Researcher: The target is a phage gp6-like head-tail connector protein from Acinetobacter, possibly just one domain of it: MPLTVNDVLEKLKFDVDDDTKTYMEFYLEASTEIVQEHVGVKFDPEKKKHQLAIVLLCEYYIKNPAVDKGLQSNGYYLPESVFAILNHDYKPLAI

The starting binder is a nanobody: DVQLQASGGGSVQAGGSLRLSCVASQNISDFFMMGWYRQVPGSQRERVALIFKFGTEYAGSVEGRFTISRDNAKNSIYLQMNNLKPEDSAVYYCRAQTRRRYWGQGTQVTVSS

The two are predicted to dock like this:
């Protein structure tokens, strides 16, 4: 099953109603597009790794709504956890 | 716990204006959404206006007549209600949304013909 707005709200422990769905739909759509752009033709809306990346990216942008305003002029900021999920070769920095 | 205090209700003739205020007990800059809802006895509470960091949304029946606004310094949102109609008569409730929803006490708006 592809990820729904209700799924995202529940995974992030938000109340589920028509108005929180409207709020989250914006972030779900944006985060899905960003993951699609990163993964390209291998994107699969039913793949658990892609779904997890989308949920984590939703939470990241909810917490940091100004990230795409003047922080970087040439691309998206992705949290390291999303990078690690989407890129098999990625090795996070040492603790 | 978030506490919300709504005020500004009252009686007005059709065509008149009112401004509702809602003050939060905590810093609202971190809230995901706030808004105004209204309810007449025997009906479900209905959305009137929502405000979030990147925009606003209005019920179709109030669009163009009502304006929601936000003042983070005062931990408040407002609802400017212009060209009021009798069908706008209701108890108006303020809502705040963190991960949980919080409701204020209602403020009565009565619009007479």

How does it sit?

Modeller: These structures and outcomes are computed, so real binding may differ. Numbering runs sequentially along each chain, not by an antibody scheme. The binder's Phe32, Phe52 and Phe54 lie against a helical patch formed by the target's Phe14 loop residue together with Tyr23, Phe26, Tyr27 and Ile62. Binder arginines 47, 95, 99 and 101 pair with the target's acidic Asp15, Asp17, Asp19 and Glu59.

Researcher: In CDR2, Phe54 rests on the target's Phe26 and Tyr27. Is it true that F54P is predicted to impair recognition?

Modeller: Not true; predicted recognition stays steady. Proline touches both rings too, so a compact nonpolar side chain seems sufficient. The starting design remains the running best.

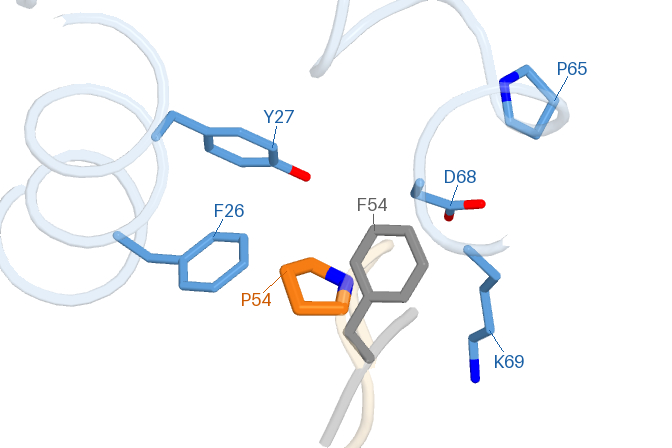
F54P near the target's Phe26 and Tyr27, with the old side chain gray, the new one orange and target residues blue. Only one of the repeated predictions is pictured each time, with dashes for its possible hydrogen bonds; the description keeps to bonds found in a majority of the models.

Researcher: Does F54K, at that same aromatic contact, hurt or help predicted binding?

Modeller: It hurts, and the binder has no reliable placement. A charged, flexible lysine is probably a poor partner for those rings.

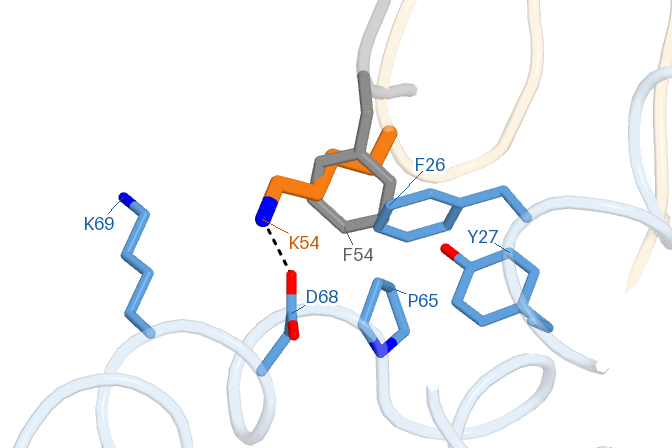
F54K with the target's Phe26, Tyr27 and Pro65.

Researcher: Leu50, also in CDR2, lies against the target's Asp19. Is L50E enhancing, neutral or detrimental for predicted affinity?

Modeller: Strongly detrimental, with no trustworthy pose. Glutamate would put a negative charge beside Asp19, likely repelling it and competing for the binder's nearby arginines.

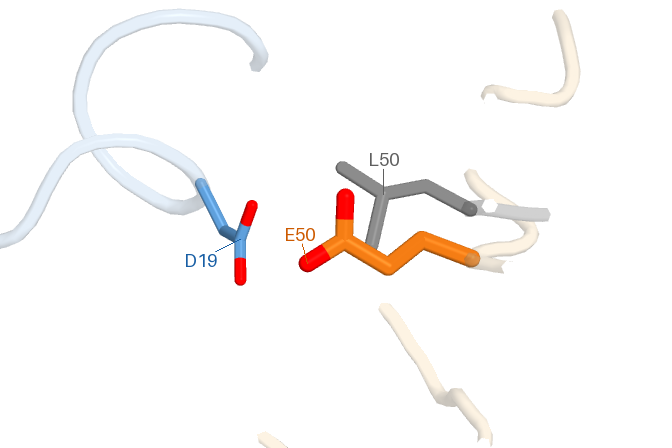
L50E with the target's Asp19.

Researcher: Arg100 in CDR3 only grazes the target's Asp15. Does R100G strengthen or weaken the modelled complex?

Modeller: It weakens it, leaving the placement uncertain. So light a contact doesn't explain that. Losing positive charge near an acidic loop could matter, as could glycine's flexibility.

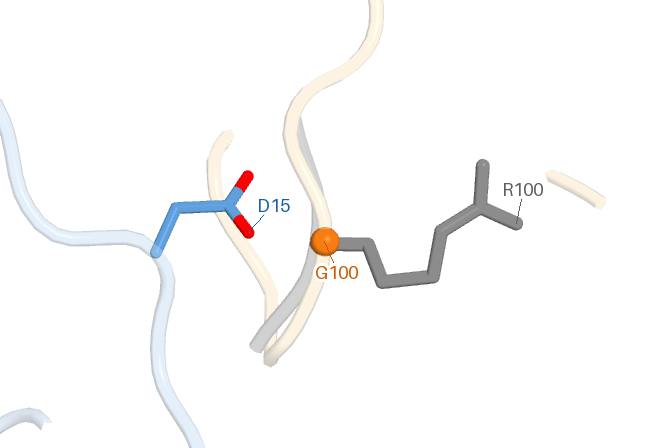
R100G with the target's Asp15.

Researcher: Phe52 in CDR2 packs against the target's Tyr23. Is the F52W candidate predicted to be affinity-enhancing, affinity-reducing or neutral?

Modeller: Affinity-enhancing, by a large margin, and it becomes the running best. Tryptophan reaches Phe26 and Tyr27 as well as Tyr23, so its broader ring probably covers the aromatic patch more fully. The binder's Met33 and Leu50 also reach Tyr23, and Lys53 hydrogen-bonds to the target's Tyr61 backbone. The binder's Tyr37 stops packing on Asp19.

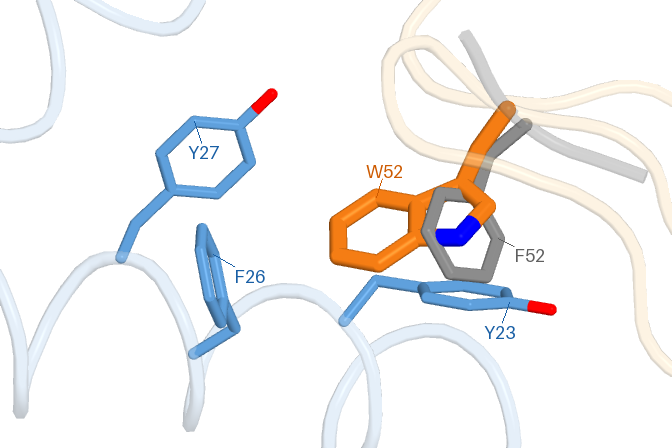
F52W with the target's Tyr23, Phe26 and Tyr27.

Researcher: Arg99 in CDR3 hydrogen-bonds to the backbone of the target's Leu12 and Asp15, rests on Phe14 and pairs with Glu59, with the like-charged Lys63 nearby. Would R99K impair recognition in the prediction?

Modeller: No, it is expected to hold steady. Lysine keeps those contacts and avoids the close approach to Lys63, without a net benefit. Either long, positive side chain seems to serve, and Arg99 stays.

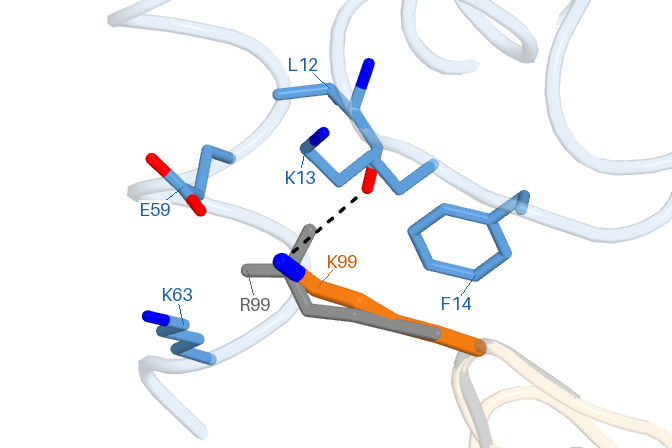
R99K with the target's Leu12, Phe14, Glu59 and Lys63.

Researcher: Glu57 in CDR2 hydrogen-bonds to the target's Tyr23. Does E57D hurt or help?

Modeller: It helps predicted binding. Aspartate keeps the hydrogen bond and also packs against Tyr23, perhaps because the shorter side chain fits more snugly. The running best now carries F52W/E57D.

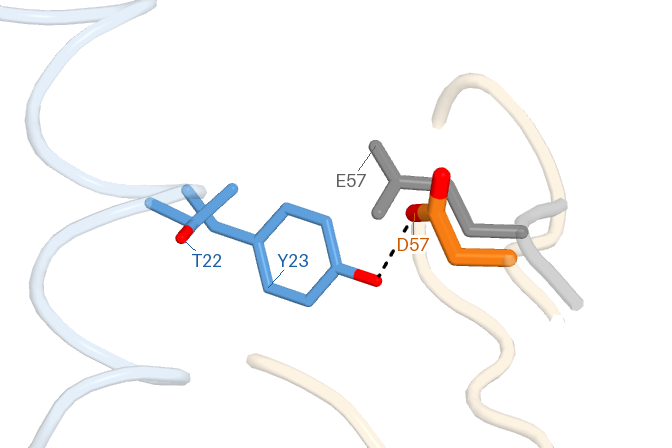
E57D with the target's Thr22 and Tyr23.

Researcher: Phe32 in CDR1 now touches the target's Phe14, Thr20, Tyr23, Met24, Tyr27 and Ile62. Arg95 in CDR3 forms salt bridges with Asp17 and Asp19. How would you classify F32L/R95E?

Modeller: As severely detrimental to predicted affinity, with no dependable pose. Leucine may underfill the hydrophobic pocket, while glutamate would face two negative charges. This candidate can't separate the two effects.

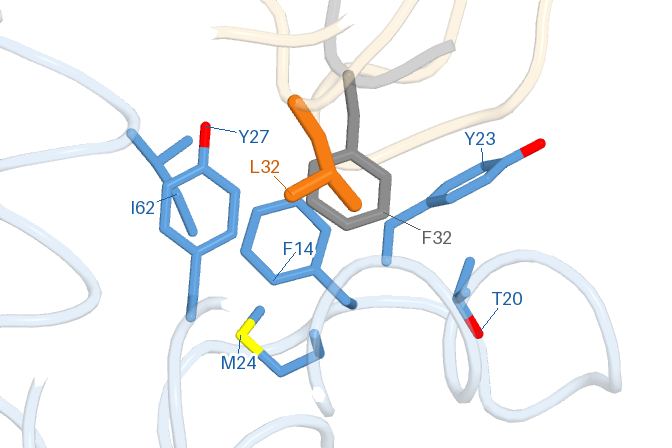
F32L with the target's Phe14, Tyr23, Met24, Tyr27 and Ile62.

Researcher: Thr98 in CDR3 just brushes the target's Phe14. Does T98L strengthen or weaken the complex?

Modeller: Neither, by prediction. Leucine scarcely reaches Phe14 either, so the added hydrophobic surface apparently has little to bury against.

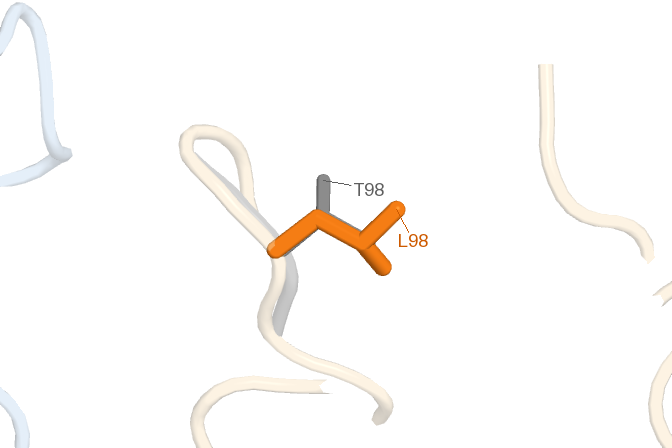
T98L, with no target residue close enough to be drawn.

Researcher: Lys53 in CDR2 now hydrogen-bonds to the target's Ile62 backbone, and Arg99 still holds the Leu12 to Asp15 stretch and Glu59. Is K53Q/R99K affinity-enhancing, affinity-reducing or neutral?

Modeller: Neutral in the prediction, so neither mutation is kept. Gln53 instead hydrogen-bonds to Tyr27 and packs on it. Lys99 retains the backbone bonds and Phe14 contact but lacks the Glu59 salt bridge and the approach to Lys63. Gains and losses may cancel.

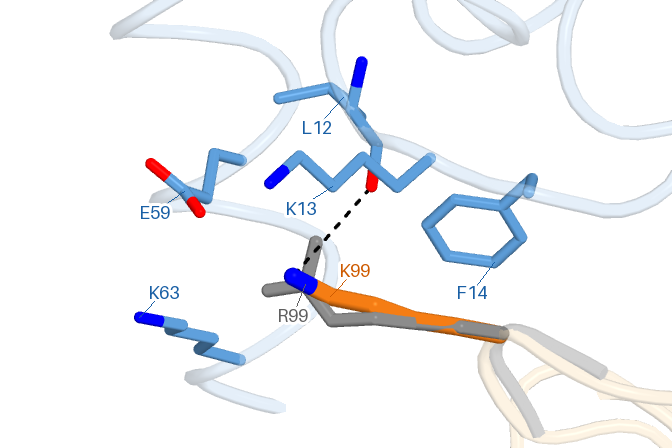
R99K with the target's Leu12, Phe14, Glu59 and Lys63.

Researcher: Phe54 still sits on the target's Phe26 and Tyr27. F54Y would impair recognition: true?

Modeller: Not true; predicted recognition is about the same. Tyrosine preserves the packing and adds a hydrogen bond to the target's Asp68. That bond may merely replace one to water.

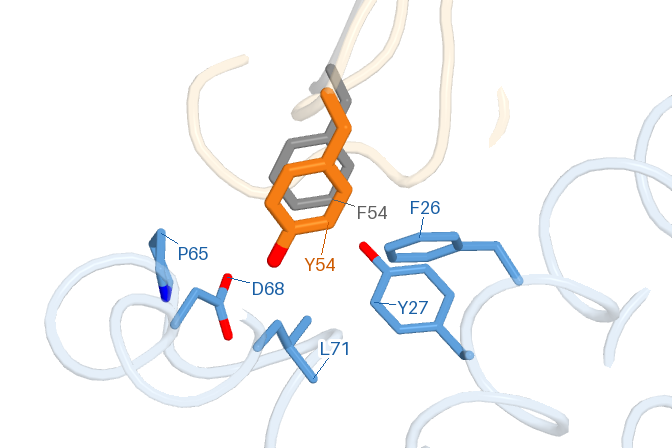
F54Y with the target's Phe26, Tyr27 and Asp68.

Researcher: Take K53Q alone, changing the residue bonded to the target's Ile62 backbone. Does it hurt or help?

Modeller: Neither, as modelled. Glutamine hydrogen-bonds to the target's Tyr27 and Tyr61 backbone, and touches Pro65. This looks like an even trade of polar contacts, and the running best is unchanged.

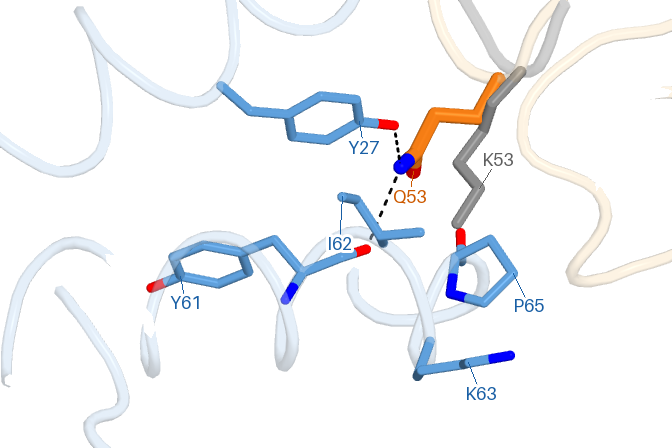
K53Q with the target's Tyr27, Tyr61, Ile62 and Pro65.

Researcher: Now that Asp57 is present, is R99K alone enhancing, neutral or detrimental, given Arg99's hold on the target's Phe14 loop and Glu59?

Modeller: Neutral for predicted affinity. Lysine keeps the loop contacts and the Glu59 salt bridge, although the binder's framework Arg47 loses its pairing with Asp19. The two basic residues again seem interchangeable at position 99.

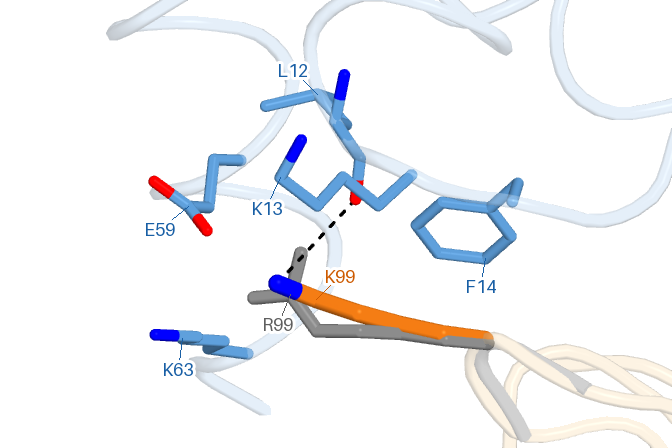
R99K with the target's Leu12, Lys13, Phe14 and Glu59.

Researcher: In CDR3, Gln97 packs against the target's Thr20, and Arg100 lightly touches Asp15. Does Q97Y/R100S strengthen or weaken the complex?

Modeller: It greatly weakens the modelled complex, and no clear pose emerges. Tyrosine may crowd Thr20, and serine removes a positive charge, as glycine did there. Neither mutation can be blamed alone.

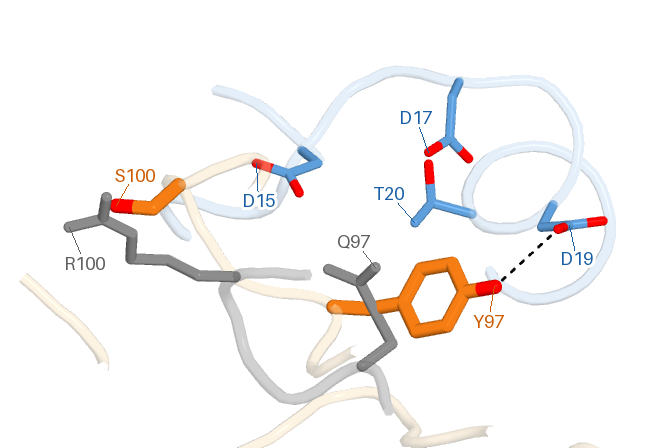
Q97Y/R100S with the target's Asp15, Asp17, Asp19 and Thr20.

Researcher: With Trp52 and Asp57 in place, how would you classify the F54K candidate, which replaces the ring against the target's Phe26 and Tyr27?

Modeller: Predicted to be affinity-reducing. Lysine touches Phe26 but loses Tyr27, and the binder's Arg47 loses its salt bridge to Asp19. Proline and tyrosine both kept contact with the two rings, which suggests that uncharged packing matters here.

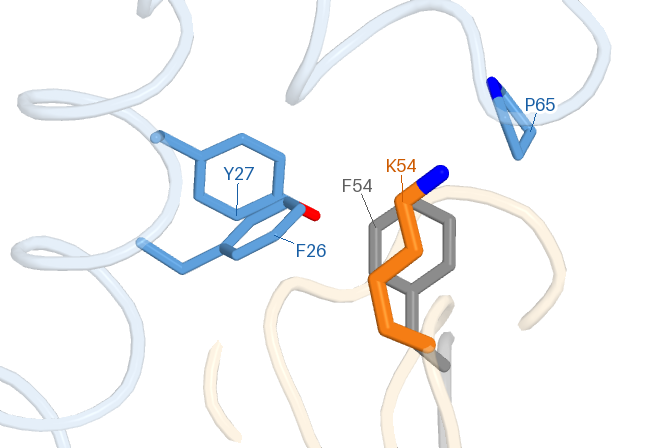
F54K with the target's Phe26, Tyr27 and Pro65.

Researcher: Arg101 in CDR3 packs on the target's Asp15, hydrogen-bonds to it through the backbone, and forms salt bridges with Asp15 and Asp17. Is it true that R101K would impair recognition?

Modeller: No, predicted recognition holds. Lysine gives up the Asp15 salt bridge but keeps the rest. The backbone bond and one charge pair appear to be enough, and Arg101 stays.

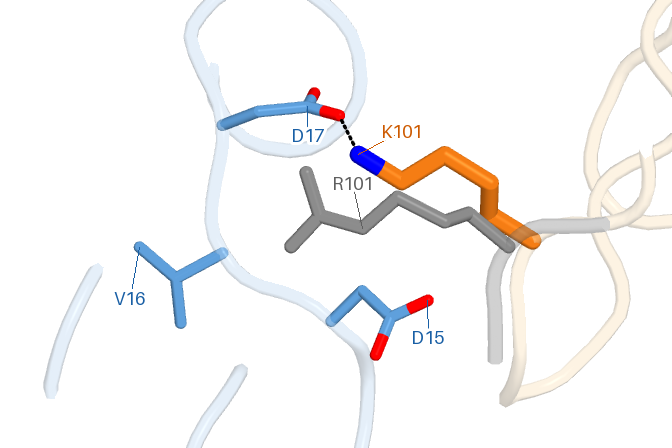
R101K with the target's Asp15, Val16 and Asp17.

Researcher: Trp52 spans the target's Tyr23, Phe26 and Tyr27. Does W52D hurt or help?

Modeller: It hurts predicted binding. Aspartate reaches only Tyr23, and the binder's Asp57 loses both its hydrogen bond and its packing there. A small, charged side chain probably leaves the aromatic patch uncovered and may repel Asp57.

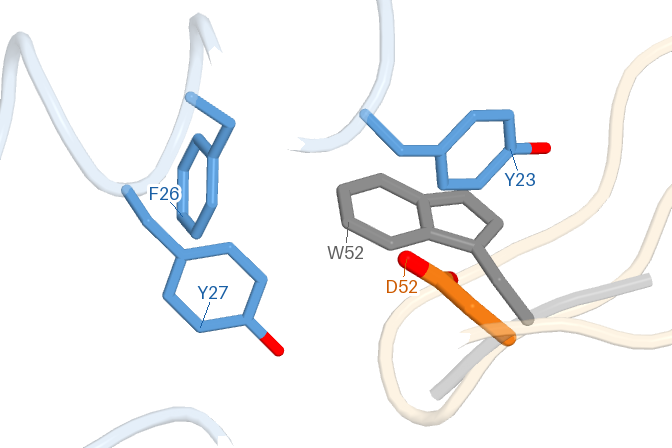
W52D with the target's Tyr23, Phe26 and Tyr27.

Researcher: Met33 in CDR1 touches the target's Asp19 and Tyr23, and Lys53 bonds to the Ile62 backbone. Is M33F/K53Q enhancing, neutral or detrimental?

Modeller: Enhancing for predicted affinity, and both mutations join the running best. Phe33 adds Thr20 to methionine's contacts, while Gln53 engages Tyr27, the Tyr61 backbone and Pro65. K53Q alone was neutral, which points to fuller packing by the rigid ring. M33F has no candidate of its own, though, so the gain may need both.

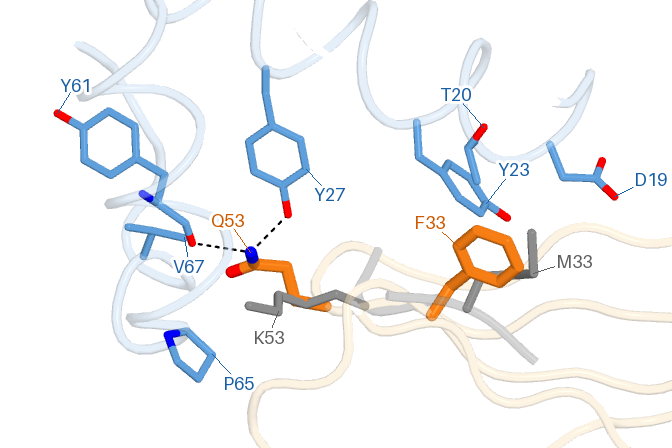
M33F/K53Q with the target's Asp19, Thr20, Tyr23, Tyr27, Tyr61 and Pro65.

Researcher: Phe32 sits among the target's Phe14, Thr20, Tyr23, Met24, Tyr27 and Ile62. Does F32V strengthen or weaken the complex?

Modeller: It weakens the predicted complex. Valine retains only Phe14, and is probably too short to fill the pocket. The binder's Gln53 also loses its bond to the Tyr61 backbone, and Asp57 its packing on Tyr23.

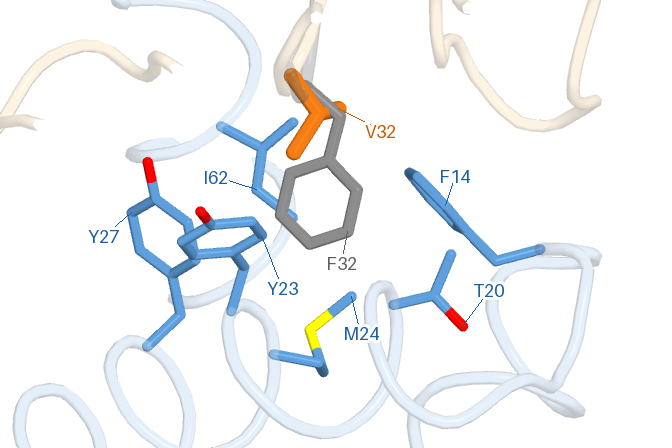
F32V with the target's Phe14, Thr20, Tyr23, Met24, Tyr27 and Ile62.

Researcher: Which design is best overall?

Modeller: The one carrying M33F/F52W/K53Q/E57D, which has a confidently modelled interface and is predicted to bind far better than the start. Its sequence is: DVQLQASGGGSVQAGGSLRLSCVASQNISDFFFMGWYRQVPGSQRERVALIWQFGTDYAGSVEGRFTISRDNAKNSIYLQMNNLKPEDSAVYYCRAQTRRRYWGQGTQVTVSS

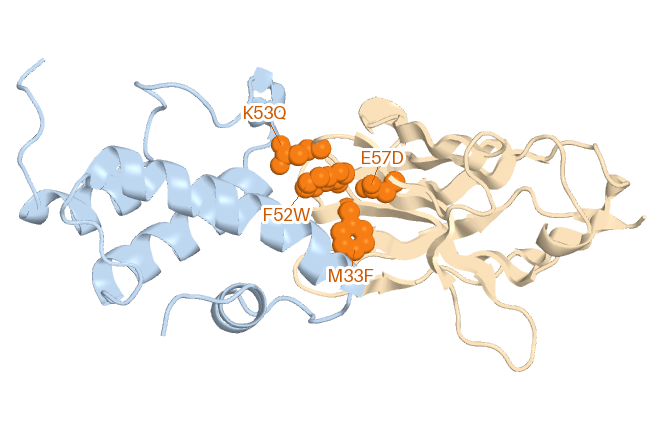
The final complex, with the target pale blue, the binder pale orange and side chains that differ from the start as orange spheres.

Researcher: What does this target want from a binder?

Modeller: The predictions favor broad aromatic coverage of the target's Tyr23, Phe26 and Tyr27. On the binder, that means tryptophan at 52, phenylalanine in the pocket at 32, and phenylalanine at 33, at least alongside Gln53. Position 54 accepts phenylalanine, tyrosine or proline. Aspartate suits 57, hydrogen-bonding to the target's Tyr23, while 53 takes lysine or glutamine and 98 takes threonine or leucine.

They also favor positive charge facing the target's acids. In the best design, the binder's Arg47 and Arg95 pair with Asp19, Arg95 and Arg101 with Asp17, Arg100 and Arg101 with Asp15, and Arg99 with Glu59. Lysine can stand in at 99 or 101, where backbone hydrogen bonds persist.

The changes to avoid, by prediction, are an acid at binder position 50 or 52, lysine at 54, a small side chain at 32 and glycine at 100. R95E and Q97Y are suspect too, though each appears only alongside another mutation.